The target is the C-terminal domain of CinA type S from Klebsiella pneumoniae.

Target sequence: MTDSELMQLSEKIGRALKARGATVTTAESCTGGWIAKAITDIAGSSAWFERGFVTYSNEAKSQMIGVSEATLRDNGAVSEPVVVEMAIGALRAARADYAISVAASPGRMAAASKSRSARYGSASPA

Starting minibinder: MEEDREEDSEEDIDEVVDNALPSRAGDDRELLRLLLILGLRLSRRRSRGRLTFRVRPRSDGEFVIPVEERSGDETRTFYVYIVRR

The two are predicted to dock like this:
Amino acid sequence: MTDSELMQLSEKIGRALKARGATVTTAESCTGGWIAKAITDIAGSSAWFERGFVTYSNEAKSQMIGVSEATLRDNGAVSEPVVVEMAIGALRAARADYAISVAASPGRMAAASKSRSARYGSASPA
Amino acid sequence: MEEDREEDSEEDIDEVVDNALPSRAGDDRELLRLLLILGLRLSRRRSRGRLTFRVRPRSDGEFVIPVEERSGDETRTFYVYIVRR
């Protein structure tokens, strides 16, 4: 995606939010603030974006936006339950109408044990 | 039962998003679509890596898209979630 395409996407998001009189917030880990930057690159974006959260550690997720310590312990930071709680926590903390959250694992080099051997129907070899 | 759909190519992000959104997401469907596209495109680390998408069934009109990104021998999982008040 080119920088121009990203700007166009952010402009469309801003127009849709403005037309609804709505705000958005962000809960970012892996993107390091890039989603918030893309939103705020649009002139006038303070009308639909007041704040976002970069929660890089488990402690930050809990302290800033209320992700449950048990959820983090039981599922790990890169998990569906955590990313759901991140968005809900950010929505509440920012008093926003929409929230988007993202979380990602680091790359894994030894992913060779990909498929379980097993009994199953492998339809097409290769 | 889970739905496992693999999508090859970054050009298919729009189709993956359309499949993940309910056909009746309400009058803000386009906004949810645009936000999801933004989250997906900025969460990937490689412009040329292969993306494999798994669309999970949802019960309430909100959704999570777990994504697997492959580049050489490395794989990476990320999640994007959107909620509205």

All structures and binding outcomes described here are computed predictions, not measurements.

## Trial 1: positions 27, 34, 41 and 64

The binder changes are p.Asp27Asn, p.Leu34Val, p.Arg41Ser and p.Val64Gly. Asp27 forms a salt bridge with target Arg20, helical Leu34 lies against target Leu9, Lys12 and Ile13, and Arg41 and Val64 touch target Met1 and Glu80, respectively. The prediction: essentially no change in binding.

Asn27 hydrogen-bonds to Arg20 through backbone, Val34 and Ser41 keep their partners, and Gly64 loses contact. Binder Asp28 takes over the salt bridge, perhaps compensating.

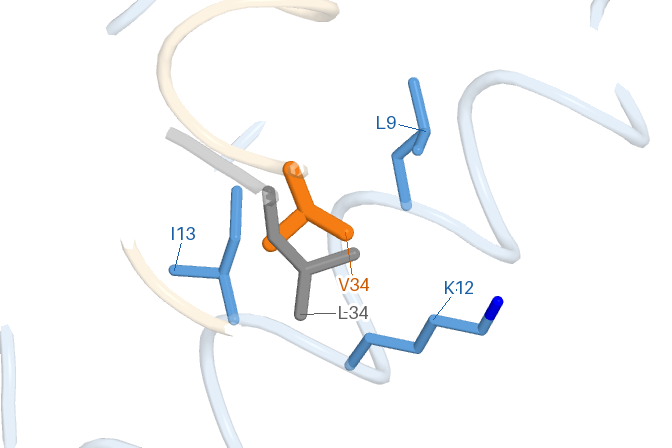
p.Leu34Val beside target Leu9, Lys12 and Ile13, with the old side chain gray, the new one orange and target residues blue. Each close-up shows one of several predicted models, with close polar atoms joined by dashes; the text counts only contacts that most of the models share.

## Trial 2: positions 34, 64, 81 and 82

Next come p.Leu34Ile, p.Val64Arg, p.Tyr81Gln and p.Ile82Leu. Leu34 and Val64 sit as before. On the binding strand, Tyr81 covers target Val83, Val84 and Ala87, and Ile82 meets target Ile100. The model reports about the same binding.

Ile34 and Gln81 retain their neighbors, Arg64 also reaches target Val84, and Leu82 only grazes Ile100. An aromatic ring at 81 appears dispensable.

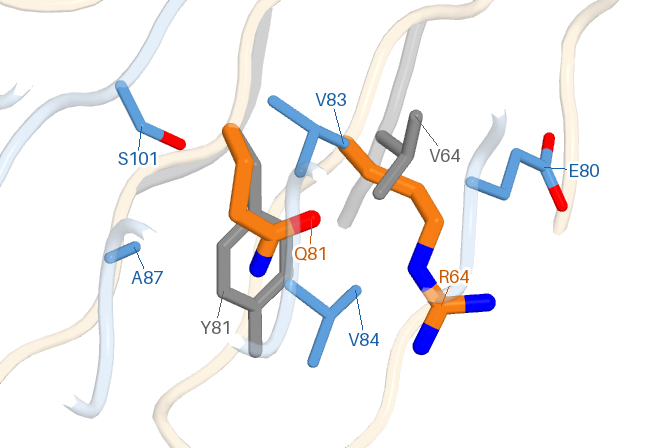
p.Tyr81Gln and p.Val64Arg with target Glu80, Val83, Val84, Ala87 and Ser101.

## Trial 3: positions 46 and 81

This trial pairs p.Arg46His with p.Tyr81Asn. Loop residue Arg46 has no stable target contact, while Tyr81, besides its packing, pairs backbones with target Ser101. When evaluated, the pair improves predicted binding and is carried into the working design.

Asn81 gives up Ala87 but adds hydrogen bonds to Ser101 and the backbone of target Val83. Its short amide plausibly suits these polar groups. His46 makes no lasting contact, though its contribution cannot be excluded.

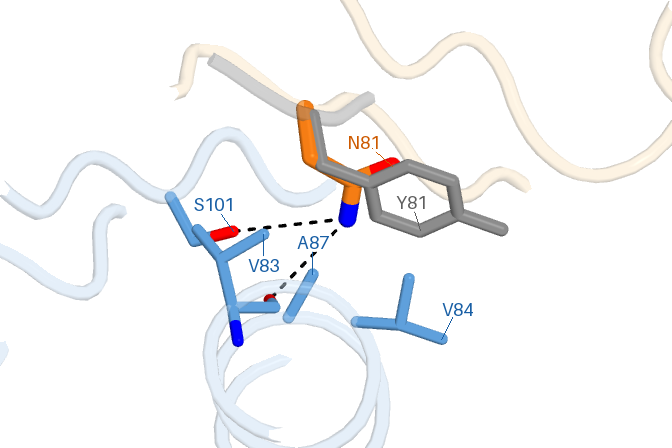
p.Tyr81Asn with target Val83, Val84, Ala87 and Ser101.

## Trial 4: positions 32, 42, 74 and 85

The changes are p.Leu32Phe, p.Leu42Ile, p.Glu74Lys and p.Arg85Met. Leu32 touches target Tyr98, helical Leu42 meets target Leu6, Trp34 and Ile35, and Glu74 lies against target Gly107 and Met109. Terminal Arg85 rests on target Leu91 and pairs backbones with target Asp97. This is probably a far worse binder.

Phe32 keeps Tyr98, Ile42 adds target Thr31, Lys74 shifts to target Arg108, and Met85 nearly lets go. Placing like charges together at 74 and loosening the strand's end may both hurt.

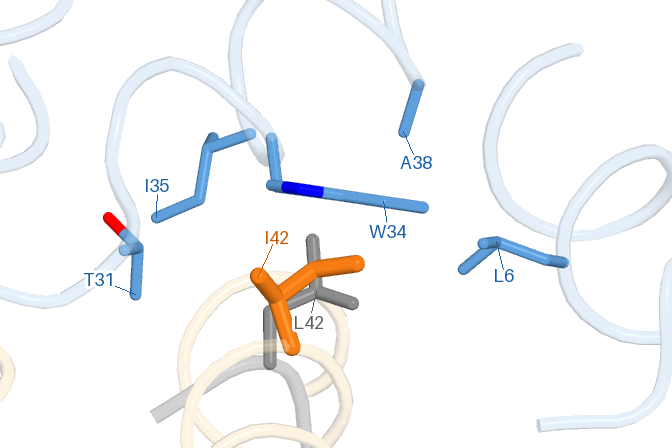
p.Leu42Ile with target Leu6, Thr31, Trp34, Ile35 and Ala38.

## Trial 5: positions 62 and 74

Here p.Glu62Asp accompanies p.Glu74Met. Glu62 brushes target Val84 and Ile88, and Glu74 sits by the target's Gly107 loop. The predicted effect on binding is detrimental.

Asp62 loses contact, while Met74 keeps its predecessor's partners and adds target Arg108. Removing an acid near that arginine may cost more than the added packing returns.

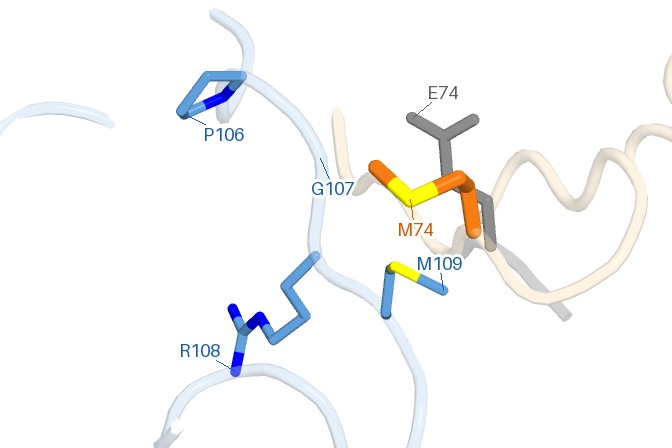
p.Glu74Met with target Pro106, Gly107, Arg108 and Met109.

## Trial 6: positions 35 and 42

The binding helix receives p.Leu35Glu and p.Leu42Ile. Leu35 touches target Ile13, and Leu42 touches target Leu6, Trp34 and Ile35. The prediction: a worse binder.

Glu35 moves to target Tyr98 and Ile100, a hydrophobic setting that probably suits a charge poorly. Ile42 again adds Thr31, but its β-branched side chain is generally less comfortable in a helix. Binder residues 73–75 also lose contacts.

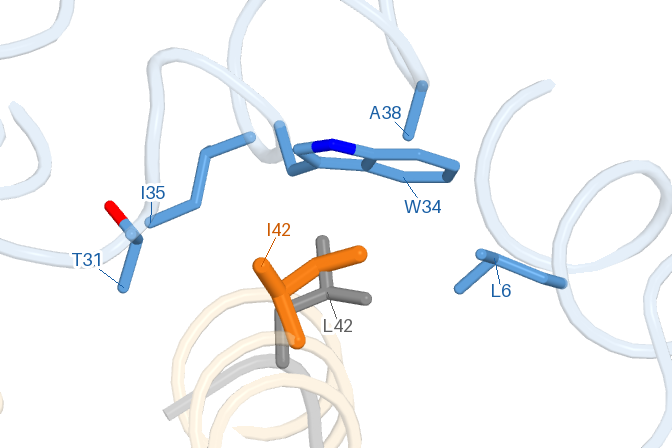
p.Leu42Ile among target Leu6, Thr31, Trp34, Ile35 and Ala38.

## Trial 7: positions 35 and 78

Now p.Leu35Arg joins p.Phe78Asp. Leu35 lies against target Ile13, and strand residue Phe78 against target Ala104. The model reports severely impaired binding.

Arg35 moves to target Ile100, while Asp78 keeps Ala104 and gains hydrogen bonds to target Ser105. Those bonds probably cannot repay the cost of stripping water from two charges at formerly hydrophobic positions.

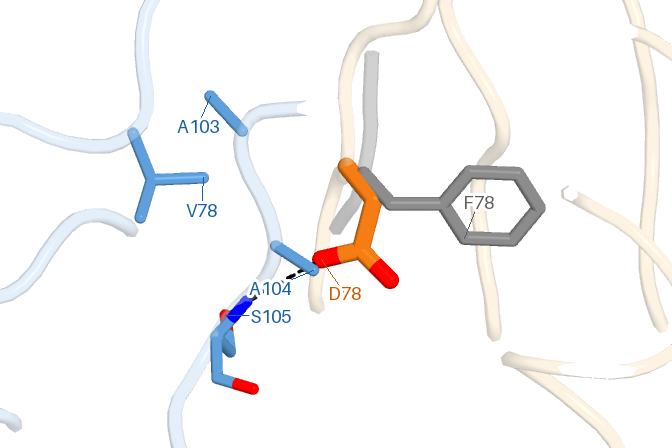
p.Phe78Asp with target Val78, Ala103, Ala104 and Ser105.

## Trial 8: positions 10, 56, 74 and 76

This set is p.Glu10Asp, p.Arg56Lys, p.Glu74Thr and p.Arg76Gln. Glu10 lies near like-charged target Glu5, and Arg56 skims target Glu80. Glu74 and Arg76 both touch target Gly107, and Arg76 hydrogen-bonds to the backbone of target Ser105. On evaluation, the set hurts predicted binding.

Asp10 remains near Glu5 and Lys56 gains a salt bridge to Glu80, but Thr74 disengages and Gln76 hardly reaches Ser105. Binder Asn81 also loses hydrogen bonds. A looser binding strand likely outweighs the new bridge.

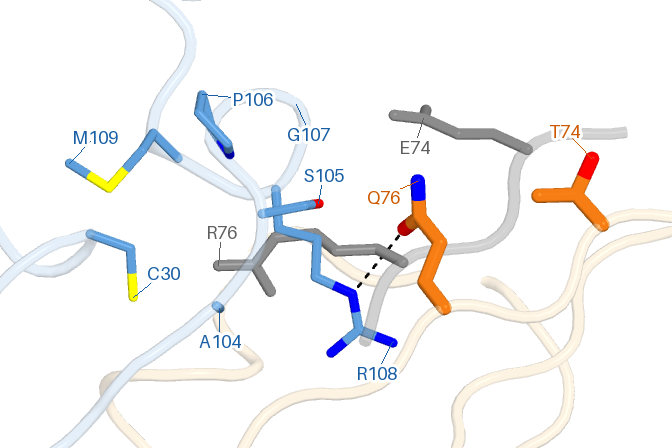
p.Arg76Gln and p.Glu74Thr with target Cys30 and Ala104 through Met109.

## Trial 9: positions 27 and 77

The changes are p.Asp27Leu and p.Thr77Asn. Asp27 bridges to target Arg20, and Thr77 bonds to target Ser105 through its backbone. This is probably a neutral pair.

Leu27 trades the bridge for a backbone hydrogen bond, and Asn77 preserves the Ser105 bonds. Backbone interactions need no particular side chain, which may explain the tolerance.

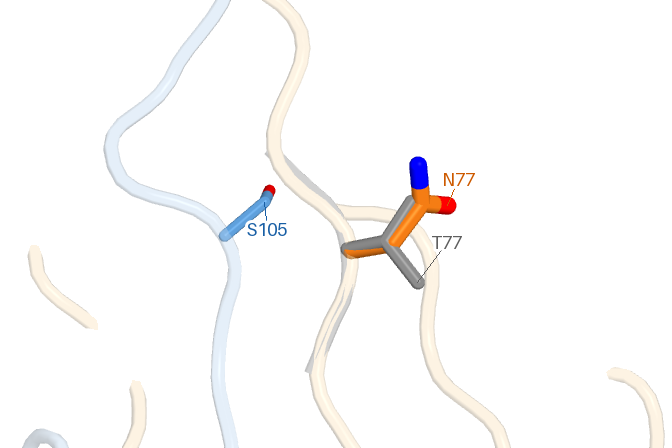
p.Thr77Asn beside target Ser105.

## Trial 10: positions 31, 41, 43 and 81

This trial combines p.Leu31Ile, p.Arg41Tyr, p.Ser43Met and p.Asn81Gln. Leu31 meets target Ala16, Leu17 and Tyr98, Arg41 touches target Met1, and Ser43 grazes target Cys30, Thr31 and Val102. Asn81 hydrogen-bonds to target Val83 and Ser101. The computed effect on binding is unfavorable.

The three helix replacements all gain packing. Gln81 regains Ala87 but keeps only the backbone pairing among its hydrogen bonds. Asparagine's shorter reach may matter, although the change is not isolated.

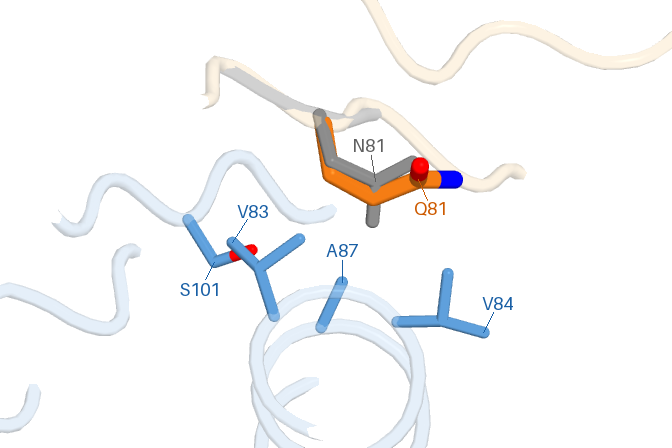
p.Asn81Gln with target Val83, Val84, Ala87 and Ser101.

## Trial 11: positions 27 and 52

Here p.Asp27Pro comes with p.Thr52Phe. Asp27 pairs with target Arg20, while Thr52 has no regular target partner. The prediction: binding stays about level.

Pro27 accepts a backbone hydrogen bond from Arg20, and Phe52 stays clear of the target. With asparagine, leucine and proline all tolerated at 27, that salt bridge looks optional.

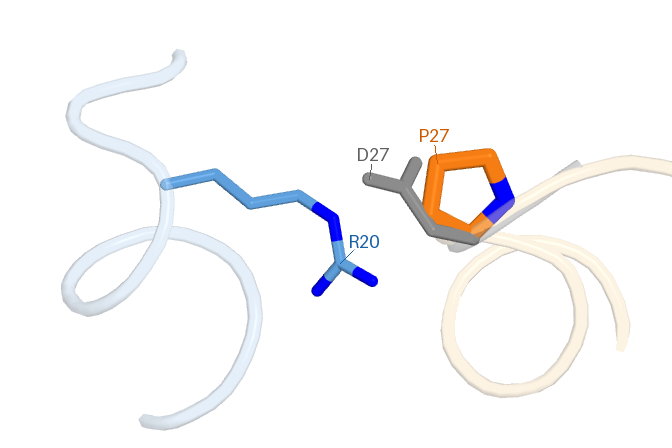
p.Asp27Pro beside target Arg20.

## Trial 12: positions 76 and 84

The binding strand receives p.Arg76Lys and p.Arg84Tyr. Arg76 holds target Ser105 and Gly107, and Arg84 rests against target Tyr98. The model reports impaired binding.

Tyr84 keeps Tyr98, though binder Asp28 loses its packing there. Lys76 retains the charge but loses the hydrogen bond, as glutamine does. Arginine's long reach and branched hydrogen-bonding tip may be what this site needs.

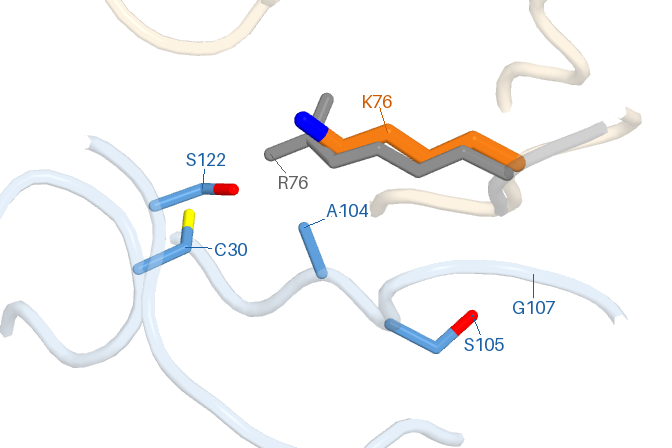
p.Arg76Lys with target Cys30, Ala104, Ser105, Gly107 and Ser122.

## Trial 13: positions 35, 45, 62 and 85

The changes are p.Leu35Ile, p.Arg45Pro, p.Glu62Asp and p.Arg85Lys. Leu35 touches target Ile13, loop residue Arg45 bonds to the backbone of target Pro106, Glu62 brushes target Val84 and Ile88, and Arg85 meets target Leu91 and Asp97. When evaluated, they weaken predicted binding.

Ile35 adds target Ile100, but Pro45 swaps its hydrogen bond for packing on target Trp34, Asp62 disengages, and Lys85 loses Leu91. Several small losses may be accumulating.

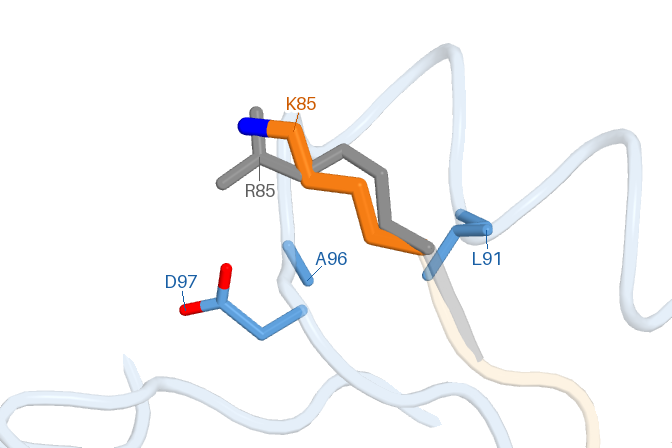
p.Arg85Lys with target Leu91, Ala96 and Asp97.

## Trial 14: positions 75 and 79

Next are p.Thr75Val and p.Tyr79Phe. Thr75 pairs backbones with target Arg108. Tyr79 does so with target Ala103 and covers target Val78, Ser79, Glu80 and Val83. This is probably another neutral pair.

Each change removes a hydroxyl while roughly preserving shape. All these contacts persist, suggesting that neither hydroxyl contributes much.

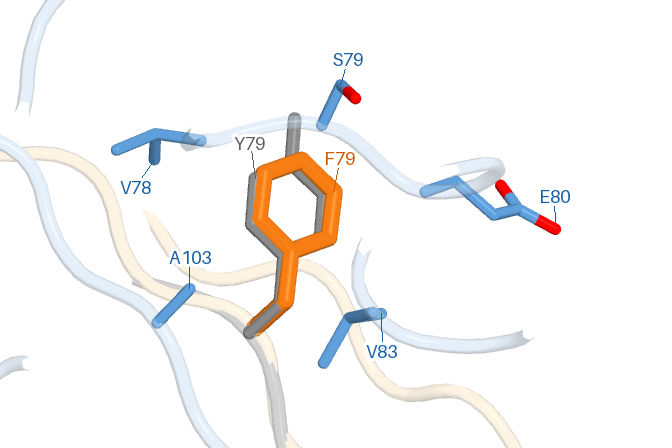
p.Tyr79Phe with target Val78, Ser79, Glu80, Val83 and Ala103.

## Trial 15: positions 34, 74, 83 and 85

This set is p.Leu34Asp, p.Glu74Asp, p.Val83Arg and p.Arg85Ala. Leu34 lies against target Leu9, Lys12 and Ile13, and Glu74 against target Gly107 and Met109. Val83 touches target Ala87 and Ile88, and Arg85 meets target Leu91 and Asp97. The predicted effect on binding is favorable, and all four enter the working design.

Asp34 keeps its neighbors and adds a salt bridge to Lys12. Asp74 hydrogen-bonds to the backbone of target Arg108, Arg83 extends to Leu91, and Ala85 preserves the terminal contacts. Acids near basic target residues plausibly help, but no single change can be credited.

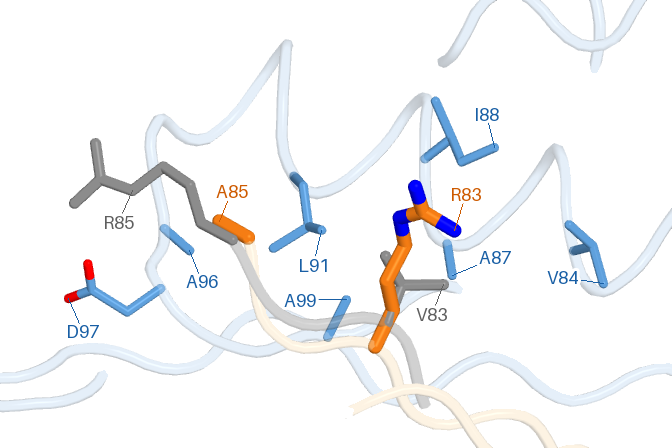
p.Val83Arg and p.Arg85Ala with target Val84, Ala87, Ile88, Leu91, Ala96, Asp97 and Ala99.

## Trial 16: positions 31 and 75

Here p.Leu31Ile joins p.Thr75Val. Leu31 now touches target Ile13, Ala16, Leu17 and Tyr98, while Thr75 only skims target Arg108. The prediction: no real change in binding, so neither is kept.

Ile31 loses Ile13, while Val75 restores backbone pairing with Arg108 and touches target Ala110. The gain and loss may cancel.

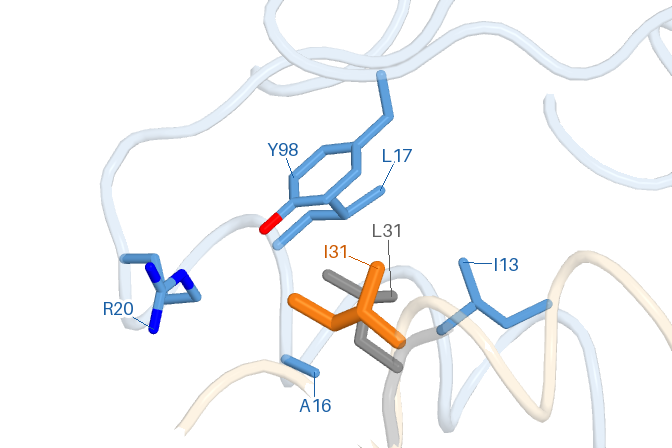
p.Leu31Ile with target Ile13, Ala16, Leu17, Arg20 and Tyr98.

## What the target wants

The best design comes from trial 15 and carries p.Leu34Asp, p.Arg46His, p.Glu74Asp, p.Tyr81Asn, p.Val83Arg and p.Arg85Ala. It is predicted to bind far better than the start, with a confidently modelled interface.

Final sequence: MEEDREEDSEEDIDEVVDNALPSRAGDDRELLRDLLILGLRLSRRHSRGRLTFRVRPRSDGEFVIPVEERSGDDTRTFYVNIRRA

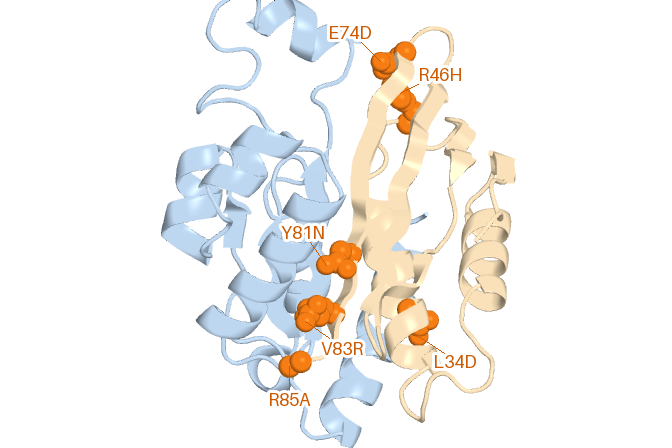
The final complex, with the target pale blue, the binder pale orange and side chains that differ from the start as orange spheres.

The predictions favor a binder strand, residues 77–85, that pairs backbones with the target from Ser105 to Asp97. They support hydrophobic side chains at 78, 80 and 82, either tested aromatic at 79, and a short amide at 81. Arginine at 76, an acid at 74 and contact with target Leu91 at the strand's end also appear useful.

Alongside the strand, they favor a helix presenting leucines at 31, 35, 38 and 42 to the hydrophobic surface around target Leu9, Ile13, Ile35 and Tyr98. Position 34 accepts an acid facing target Lys12, and position 27 is permissive.

The predictions argue against charges at 35 or 78, isoleucine at 42, aspartate at 62, and removing the acid at 74 or the arginine at 76. Each was tried only alongside other changes, so these warnings remain inferences.